Side chains at the interface of a minibinder and a UPF0033 domain

The target is a UPF0033 domain-containing protein, represented by a sequence that may be a single domain of it: MSSQYDTTETLDVKGQSCPMPIVKTKQAIDDLEAGDILEVVATDSGSISDIQGWADGTNGVELLDQVEDSDLYTHYVEKTE

Its binding site is a mostly helical surface, with a nonpolar center and a polar rim. The starting design is a helical minibinder of 77 residues: SNIEKVAIAILELILDIILNADYLDKKDKKLIEDIIDVSKPLIENKAKKGKDSDEAILKIFMKALPVILEILKEKLQ

This is the structural model for those sequences.
């Protein structure tokens, strides 16, 4: 499986711990337009389940993919509204 | 669950308090608001999962609350 997302913006939250990666993701998405895709790069393993839960419970966003490579967790979040 | 209801109520109480707090600037209020706004759907999502949800809910709440309290502590000194 490969990522083919045309991301509008990359958010660097490496070195930040929960809840800050999700907070900054929400803030970045708020500033984007519908259809935009945000790439979120984190080092907190808790970000996997936290971003899943946040996106699942939030209207207007969709979690497209999550990629783990060593201690890097990359999340692809689409603003749908 | 009772844990979900209590956690949400506490977060909403904190939001009410900080929105009227003159000692917090707009940036700090927005940050606390965003922390609460991301935490509530996380908690609600875990509550839907059934039985072992109470521990997961408490874990989310215990991650969010210290960050809020640290912001408040820095501004009260």
């Amino acid at each position: 499986m490969s990522s083919q997302y045309d991301t509008t913006e990359t958010l660097d939250v490496k070195g930040q711990s929960c809840p800050m990666p999700i907070v900054k993701t929400k803030q970045a998405i708020d500033d984007l337009e519908a259809g935009d895709i945000l790439e979120v790069v984190a080092t907190d393993s808790g970000s996997i389940s936290d971003i899943q839960g946040w996106a699942d419970g939030t209207n207007g966003v969709e979690l497209l993919d999550q990629v783990e490579d060593s201690d890097l967790y990359t999340h692809y979040v689409e603003k749908t509204e | 669950s009772n844990i979900e209801k209590v956690a949400i109520a506490i977060l909403e109480l904190i939001l009410d308090i900080i929105l009227n707090a003159d000692y917090l600037d707009k940036k700090d209020k927005k940050l606390i608001e965003d922390i609460i706004d991301v935490s509530k759907p996380l908690i609600e999502n875990k509550a839907k999962k059934g039985k072992d949800s109470d521990e997961a809910i408490l874990k989310i709440f215990m991650k969010a609350l210290p960050v809020i309290l640290e912001i408040l502590k820095e501004k009260l000194q």

On the target, Cys18 lies in a loop that leads into the nonpolar Pro19, Met20, Ile22 and Val23, followed by Lys26, Gln27 and Asp30. Another helical stretch contributes Ser49, Asp50, Gly53 and Trp54. The binder lays helix 2 across this site, with Ile35, Val38 and Leu42 packed between the polar contacts of Asp34 and Asn45, while its helix 3 approaches the Cys18 end.

All structures and effects described here are computed, not measured. Each mutant is made from the running best, initially the starting design, and is judged against it. Mutations always refer to the binder.

In silico, K30R should leave affinity for the target about the same. Binder Lys30, in helix 2, sits near the like charge of target Lys26. Arginine adds a salt bridge to target Asp30 but remains close to Lys26. The new attraction may be worth little because water competes for charged groups at the rim. Lysine is retained.

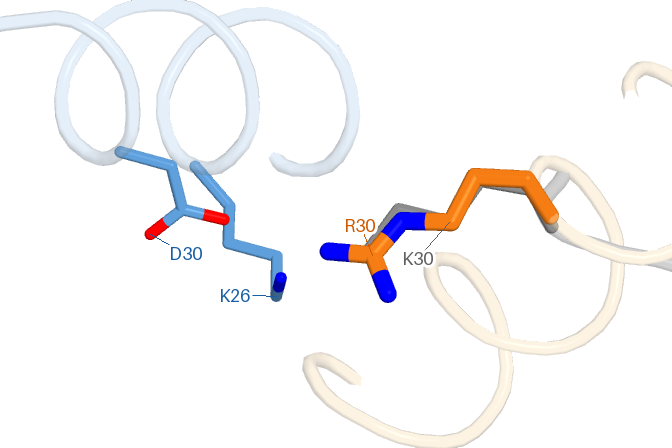
K30R beside target Lys26 and Asp30, with the old side chain in gray, the new one in orange and target residues in blue. Throughout, dashed lines are the polar contacts of just the one model drawn; the text goes by what most predictions agree on, which may be fewer bonds.

The D34T/V38K mutant is predicted to bind far more loosely than the running best. In helix 2, Asp34 forms a salt bridge with target Lys26 and a hydrogen bond with Gln27, while Val38 rests against target Ile22, Val23, Lys26 and Trp54. The mutant cannot be placed reliably on the target. Removing a charge pair and forcing lysine into a nonpolar patch are both plausible causes, and neither mutation is kept.

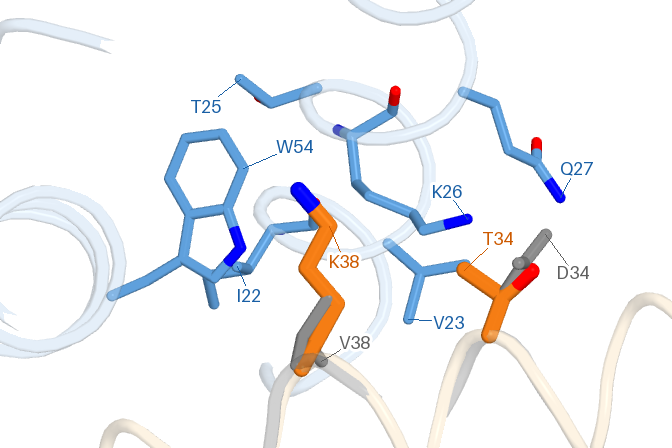
D34T/V38K laid onto the earlier design's pose, near target Ile22, Val23, Lys26, Gln27 and Trp54.

For the binder carrying K63N, predicted association with the target is favored over the running best. Lys63, in helix 3, merely leans on target Cys18, whereas the shorter, neutral asparagine hydrogen bonds to its backbone. The binder also shifts. Its Leu42 reaches target Pro19, its Ile60 meets Cys18 and its Lys46 pairs with Asp50, at the expense of packing against target Gly53, Trp54 and Gly57. The gain probably reflects both the hydrogen bond and the new seating. K63N is carried forward.

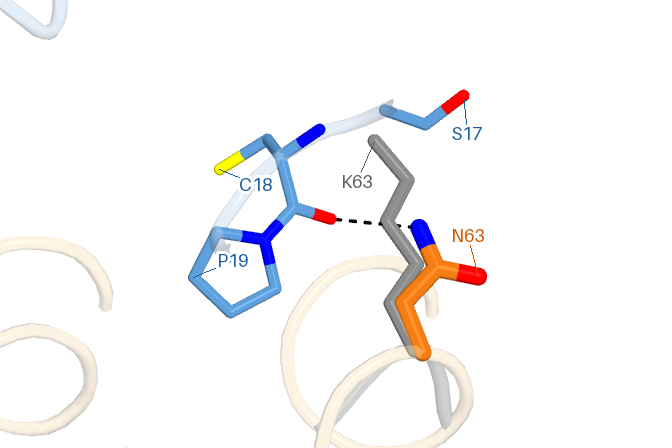
K63N with target Ser17, Cys18 and Pro19, the old binder laid onto the new pose.

By computation, K5R/D25S/M62T/N63K should lower affinity. Binder positions 5 (helix 1), 25 (a loop) and 62 (helix 3) have no stable target contact before or after. Restoring Lys63 removes the hydrogen bond to target Cys18, and the recently acquired contacts of binder Leu42, Lys46 and Ile60 disappear too. The reversion is therefore the likeliest cause, and the mutant is set aside.

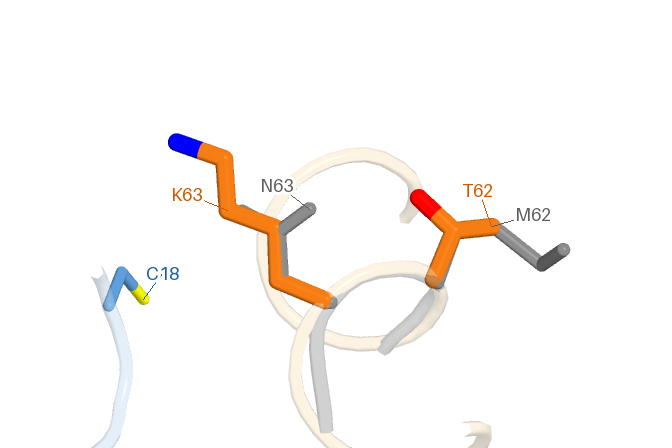
M62T and N63K with target Cys18, the old binder laid onto the new pose.

Much looser binding is expected of D34Y/L42N. Tyrosine cannot replace the negative charge that binder Asp34 offers target Lys26. Farther along helix 2, asparagine puts a polar amide where Leu42 fits against target Pro19, Ile22 and Asp50. No dependable arrangement of the complex emerges, so these explanations rest on the old contacts alone. The running best stands.

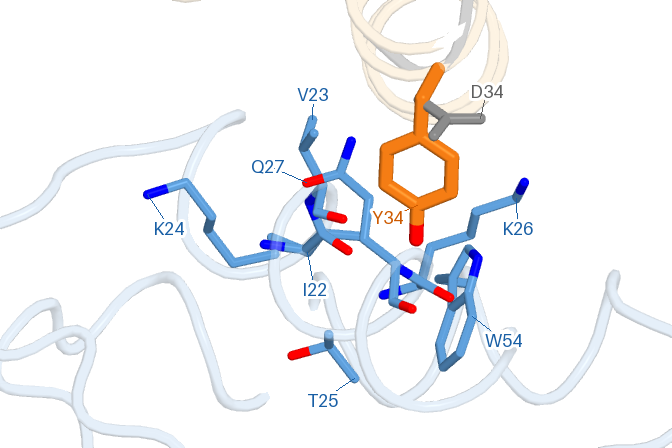
D34Y laid onto the earlier design's pose, near target residues including Val23, Lys26 and Gln27.

With N63R, modelled association is disfavored relative to the running best. Arginine lies against target Cys18 and forms a salt bridge with Asp50, but the backbone hydrogen bond is gone. Binder Lys46 loses its own bridge to Asp50, and the packing returns toward that of the starting design. Both long, positive side chains thus fare worse than Asn63, suggesting that a compact hydrogen bonding group suits this spot. Asparagine stays.

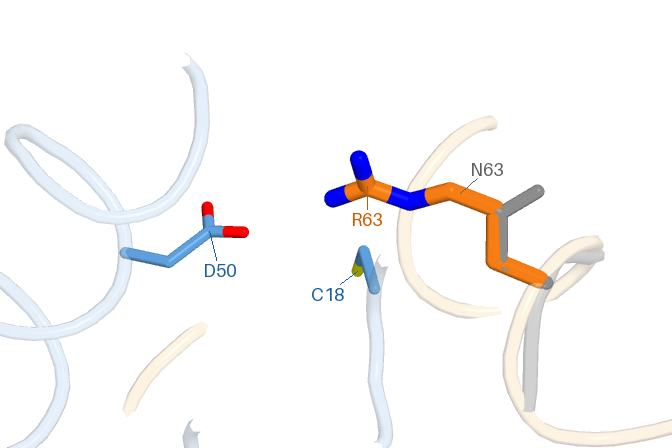
N63R with target Cys18 and Asp50, the old binder laid onto the new pose.

In silico, N2M/E55A/N63K/K73R should weaken binding. Position 2 in helix 1 and positions 55 and 73 in helix 3 make no lasting contact with the target. Lys63 again trades the hydrogen bond to target Cys18 for simple packing, and the binder shifts toward target Gly53, Trp54 and Gly57. A similar loss with different accompanying mutations strengthens the case against Lys63. The mutant is dropped.

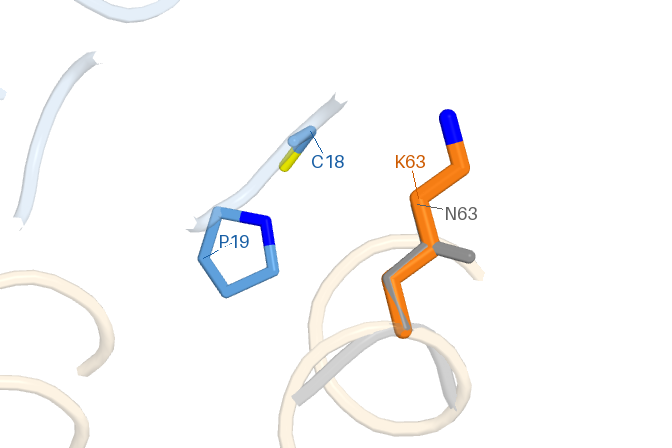
N63K with target Cys18 and Pro19, the old binder laid onto the new pose.

The D34I/S39Y/K46L/V67L mutant is predicted to be a far looser binder than the running best. It removes the salt bridges from helix 2 to target Lys26 and Asp50. It also enlarges binder Ser39 and Val67, which only graze target Pro19 and Met20, respectively. Lost charge pairing or crowding could be responsible, but the mutant's position on the target is too uncertain to tell. It is not kept.

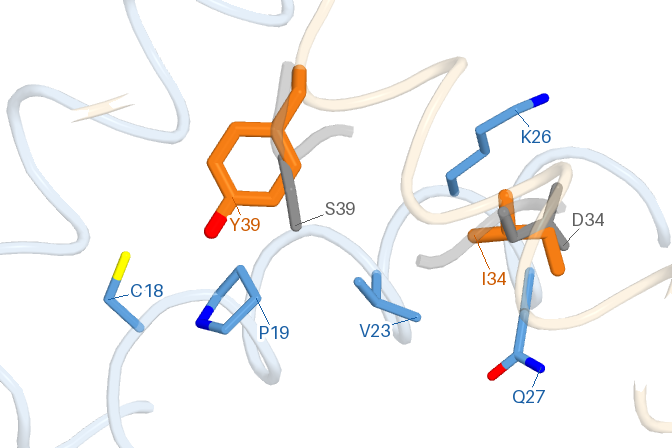
D34I and S39Y with target Cys18, Pro19, Val23, Lys26 and Gln27.

For the binder carrying L31D/P41T, computed association is favored over the running best. Leu31 only brushes target Val23 and Gln27, whereas aspartate accepts a hydrogen bond from Gln27. Thr41 lightly touches target Trp54, where proline had no steady contact, and binder Asn45 now packs against target Gly53 and hydrogen bonds to its backbone. Removing a proline may also relax helix 2. Either mutation could supply the benefit, and both are carried forward.

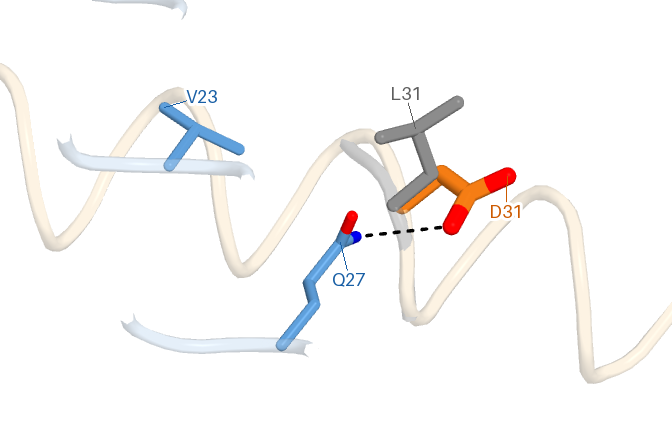
L31D with target Val23 and Gln27.

According to the prediction, K30R/D34E/I35M/N45D should lower affinity sharply. Among these helix 2 residues, Glu34 preserves the polar bonds to target Lys26 and Gln27 but not the packing, Met35 still covers target Met20 and Val23, and Arg30 has no regular partner. Asp45 loses the hydrogen bond to target Gly53 and brings negative charge near Asp56. Binder Leu42 also leaves target Pro19 and Ile22. Repulsion and poorer central packing may both contribute, although each substitution looks conservative. The running best is unchanged.

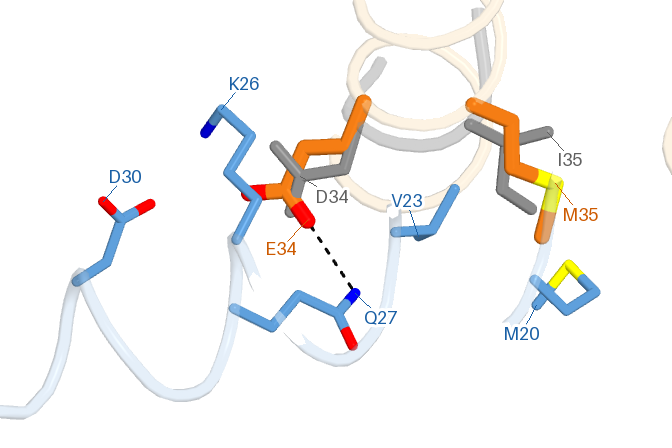
D34E and I35M with target Met20, Val23, Lys26, Gln27 and Asp30.

The A9S mutant is expected to bind on par with the running best. Neither alanine nor serine at this helix 1 position engages the target consistently, so the added hydroxyl presumably has little to offer. Ala9 is retained.

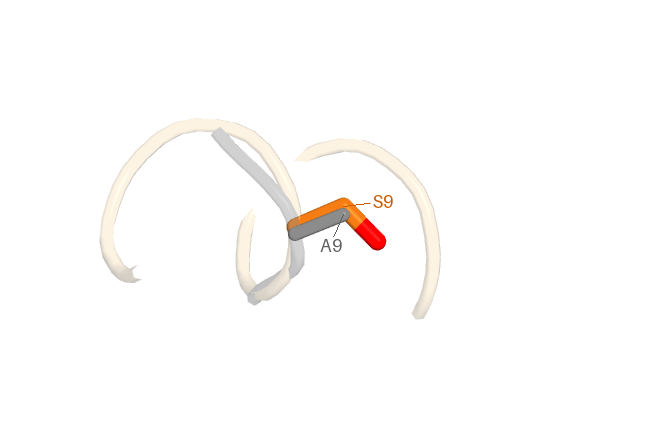
A9S, with no target residue close enough to be drawn.

With I3V/I60V, predicted association is less favorable than for the running best. Position 3, in helix 1, lies outside the interface, while both isoleucine and valine at position 60, in helix 3, contact target Cys18. Valine is one carbon smaller and may fill the space less well, but the contacts do not explain the loss. Both isoleucines stay.

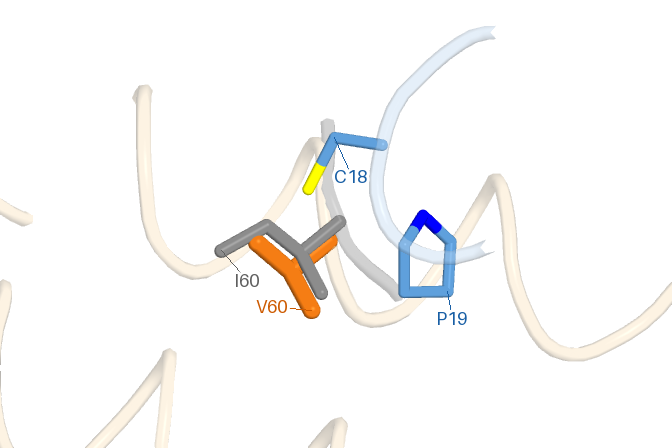
I60V with target Cys18 and Pro19.

In silico, K30R/L42S/I60Y/A64L should greatly reduce affinity. Ser42 scarcely reaches target Ile22 and Asp50 and gives up Pro19, while Arg30 makes no steady contact. In helix 3, the bulkier Tyr60 and Leu64 still meet target Cys18 and Pro19, but binder Asn63 loses its hydrogen bond. The mutant probably hollows out one part of the interface while crowding another, and it is discarded.

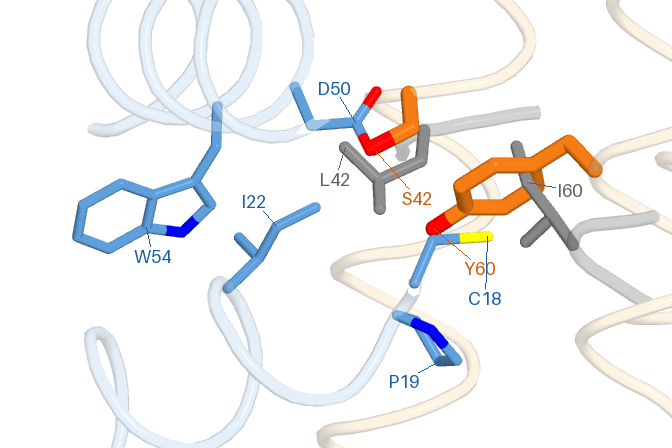
L42S and I60Y with target Cys18, Pro19, Ile22, Asp50 and Trp54.

Far looser binding is computed for D31R/K46G/K49H/A64K. Arg31 loses the hydrogen bond to target Gln27, and Gly46 has no side chain to hold target Ser49 and Asp50. Binder Lys64 takes over the salt bridge to Asp50, and His49 hydrogen bonds to target Asp56. The binder shifts, however, drawing its Leu42 off target Pro19 and Ile22. The new polar contacts apparently cannot repay these losses, and the running best stands.

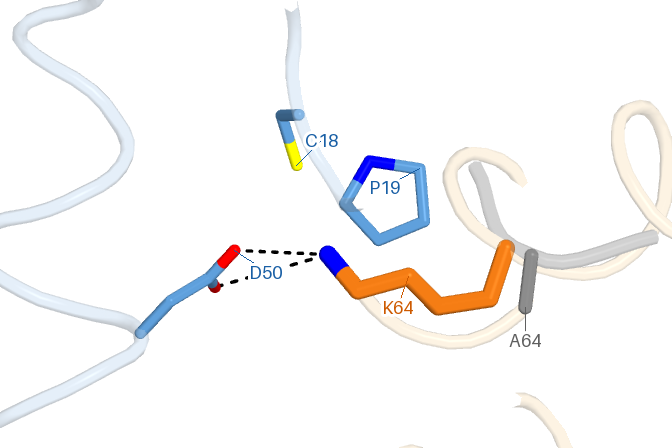
A64K with target Cys18, Pro19 and Asp50, the old binder laid onto the new pose.

For the binder carrying D31Y/E33K/K51P/P66A, modelled association is favored over the running best. Tyr31 exchanges a hydrogen bond for packing against target Met20 and Gln27. Position 33 in helix 2 and positions 51 and 66 in helix 3 have no persistent target contact. The gain comes even though binder Asp34 lets go of target Gln27 and binder Ala64 of Pro19. The broad aromatic ring is a plausible contributor, as is removing a proline from within helix 3. All four mutations are carried forward.

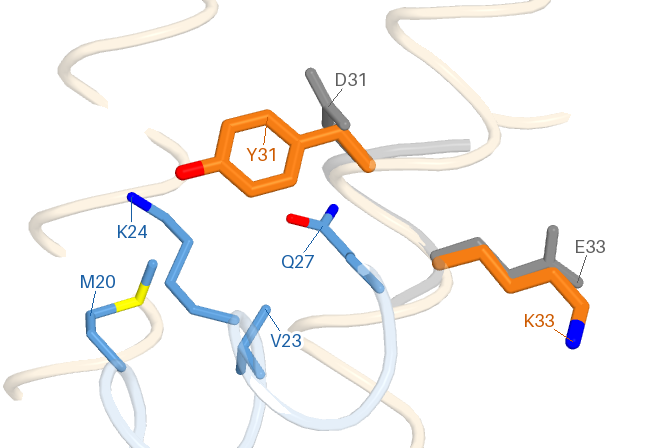
D31Y and E33K with target Met20, Val23, Lys24 and Gln27.

By computation, K30Q/V38M/N45E/K46L should lower affinity substantially. Met38 keeps valine's contacts and adds target Trp54, and binder Tyr31 gains target Val23. However, Gln30 and Leu46 give up the salt bridges to target Asp30 and Asp50, and Glu45 no longer holds target Gly53. Extra nonpolar contact seems a poor substitute for these polar anchors along helix 2. The mutant is not kept.

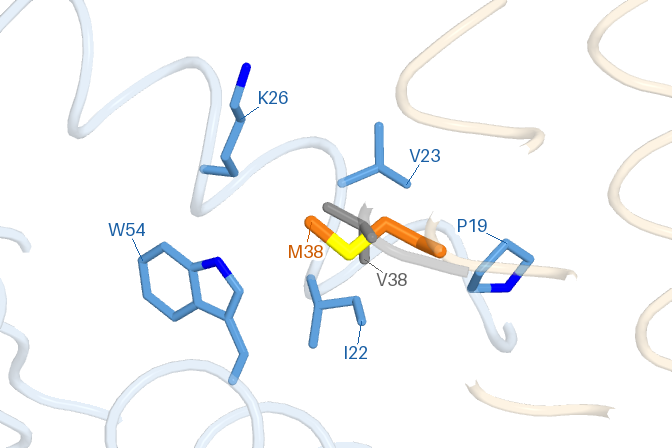
V38M with target Pro19, Ile22, Val23, Lys26 and Trp54.

The N2M/E55P/K59S/K75A mutant is predicted to bind more tightly than the running best. None of these positions, in helices 1 and 3, contacts the target steadily in either form. Elsewhere, binder Asp34 recovers its hydrogen bond to target Gln27, and binder Ile60 extends its packing to target Pro19. The effect appears indirect, and the contacts do not reveal which mutation produces it. The set is carried forward.

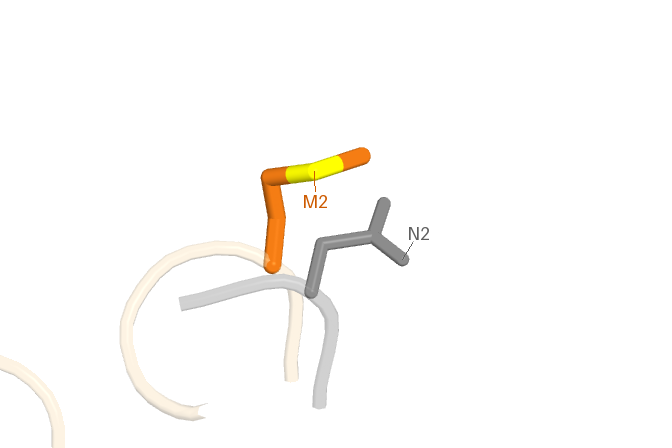
N2M, with no target residue near enough to be drawn.

With S39A/A64F, computed association is disfavored relative to the running best. Ala39, in helix 2, loses serine's faint contact with target Pro19, while Phe64, in helix 3, sets a large ring against that proline in place of a methyl group. The binder shifts, gaining contact with target Trp54 but separating its Lys30 from target Asp30 and its Tyr31 from Gln27. The ring may act as a wedge, though its effect is not isolated. Both mutations are dropped.

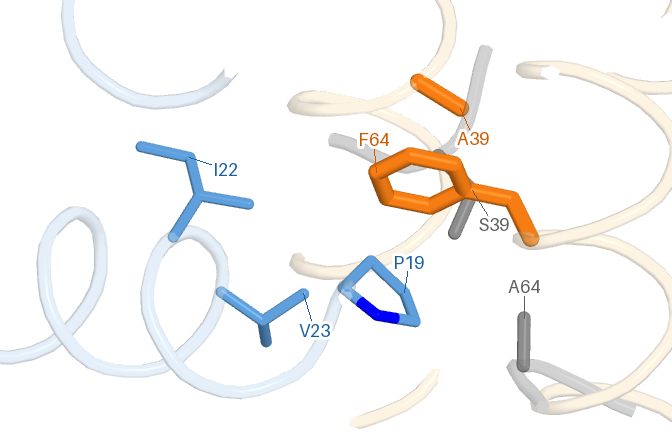
S39A/A64F with target Pro19, Ile22 and Val23.

In silico, Y31L should lower affinity for the target. Tyrosine lies against target Met20 and Gln27, whereas leucine only skims Val23 and Gln27, and binder Ile60 loses target Pro19. This single mutation shows that tyrosine is preferred to the original leucine, probably because its longer, flatter side chain reaches more of the surface. Tyr31 stays.

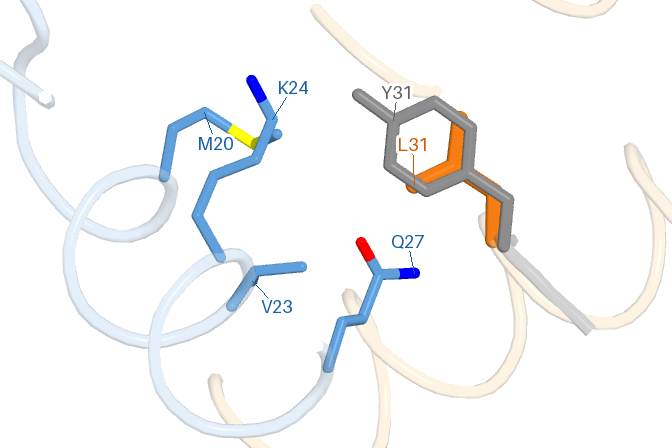
Y31L with target Met20, Val23, Lys24 and Gln27.

The best design overall carries N2M/L31Y/E33K/P41T/K51P/E55P/K59S/K63N/P66A/K75A. Its interface is modelled with confidence, and it is predicted to bind far better than the starting design. Its sequence is: SMIEKVAIAILELILDIILNADYLDKKDKKYIKDIIDVSKTLIENKAKKGPDSDPAILSIFMNALAVILEILKEALQ

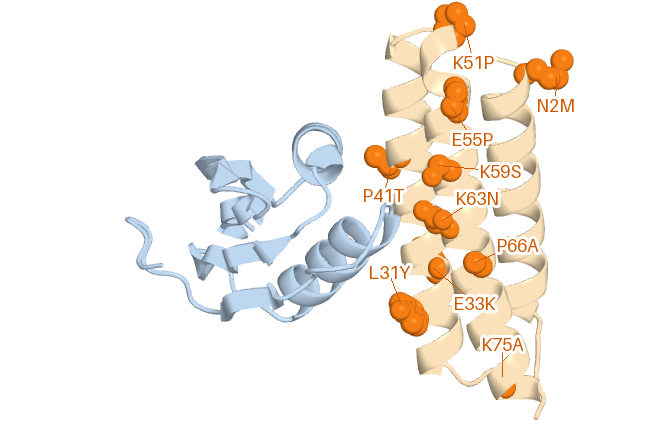
The whole final complex, with the target in pale blue, the binder in pale orange and side chains that differ from the start as orange spheres.

Against this target, the predictions favor a nonpolar stripe on binder helix 2, with Ile35, Val38 and Leu42 covering target Pro19, Met20, Ile22 and Val23, and the aromatic Tyr31 extending it over Met20 and Gln27. Around the stripe they favor matched polar groups: an acidic Asp34 for target Lys26 and Gln27, a neutral Asn45 for the backbone of target Gly53, and a basic Lys46 for target Ser49 and Asp50. Binder position 30 accepts lysine or arginine. On helix 3, they favor the short amide of Asn63 at the backbone of target Cys18, with Ile60, a small Ala64 and Val67 packed along target Cys18, Pro19 and Met20.

The predictions disfavor lysine or arginine at binder position 63 and leucine in place of Tyr31, both tested singly. On the less direct evidence of combined mutations, they also disfavor polar or charged residues at 38 and 42, acids at 45, bulk at 64, and loss of the charges at 34 and 46. An added salt bridge or more contact with target Trp54 is not enough in itself, particularly when binder Leu42 is drawn away from target Pro19.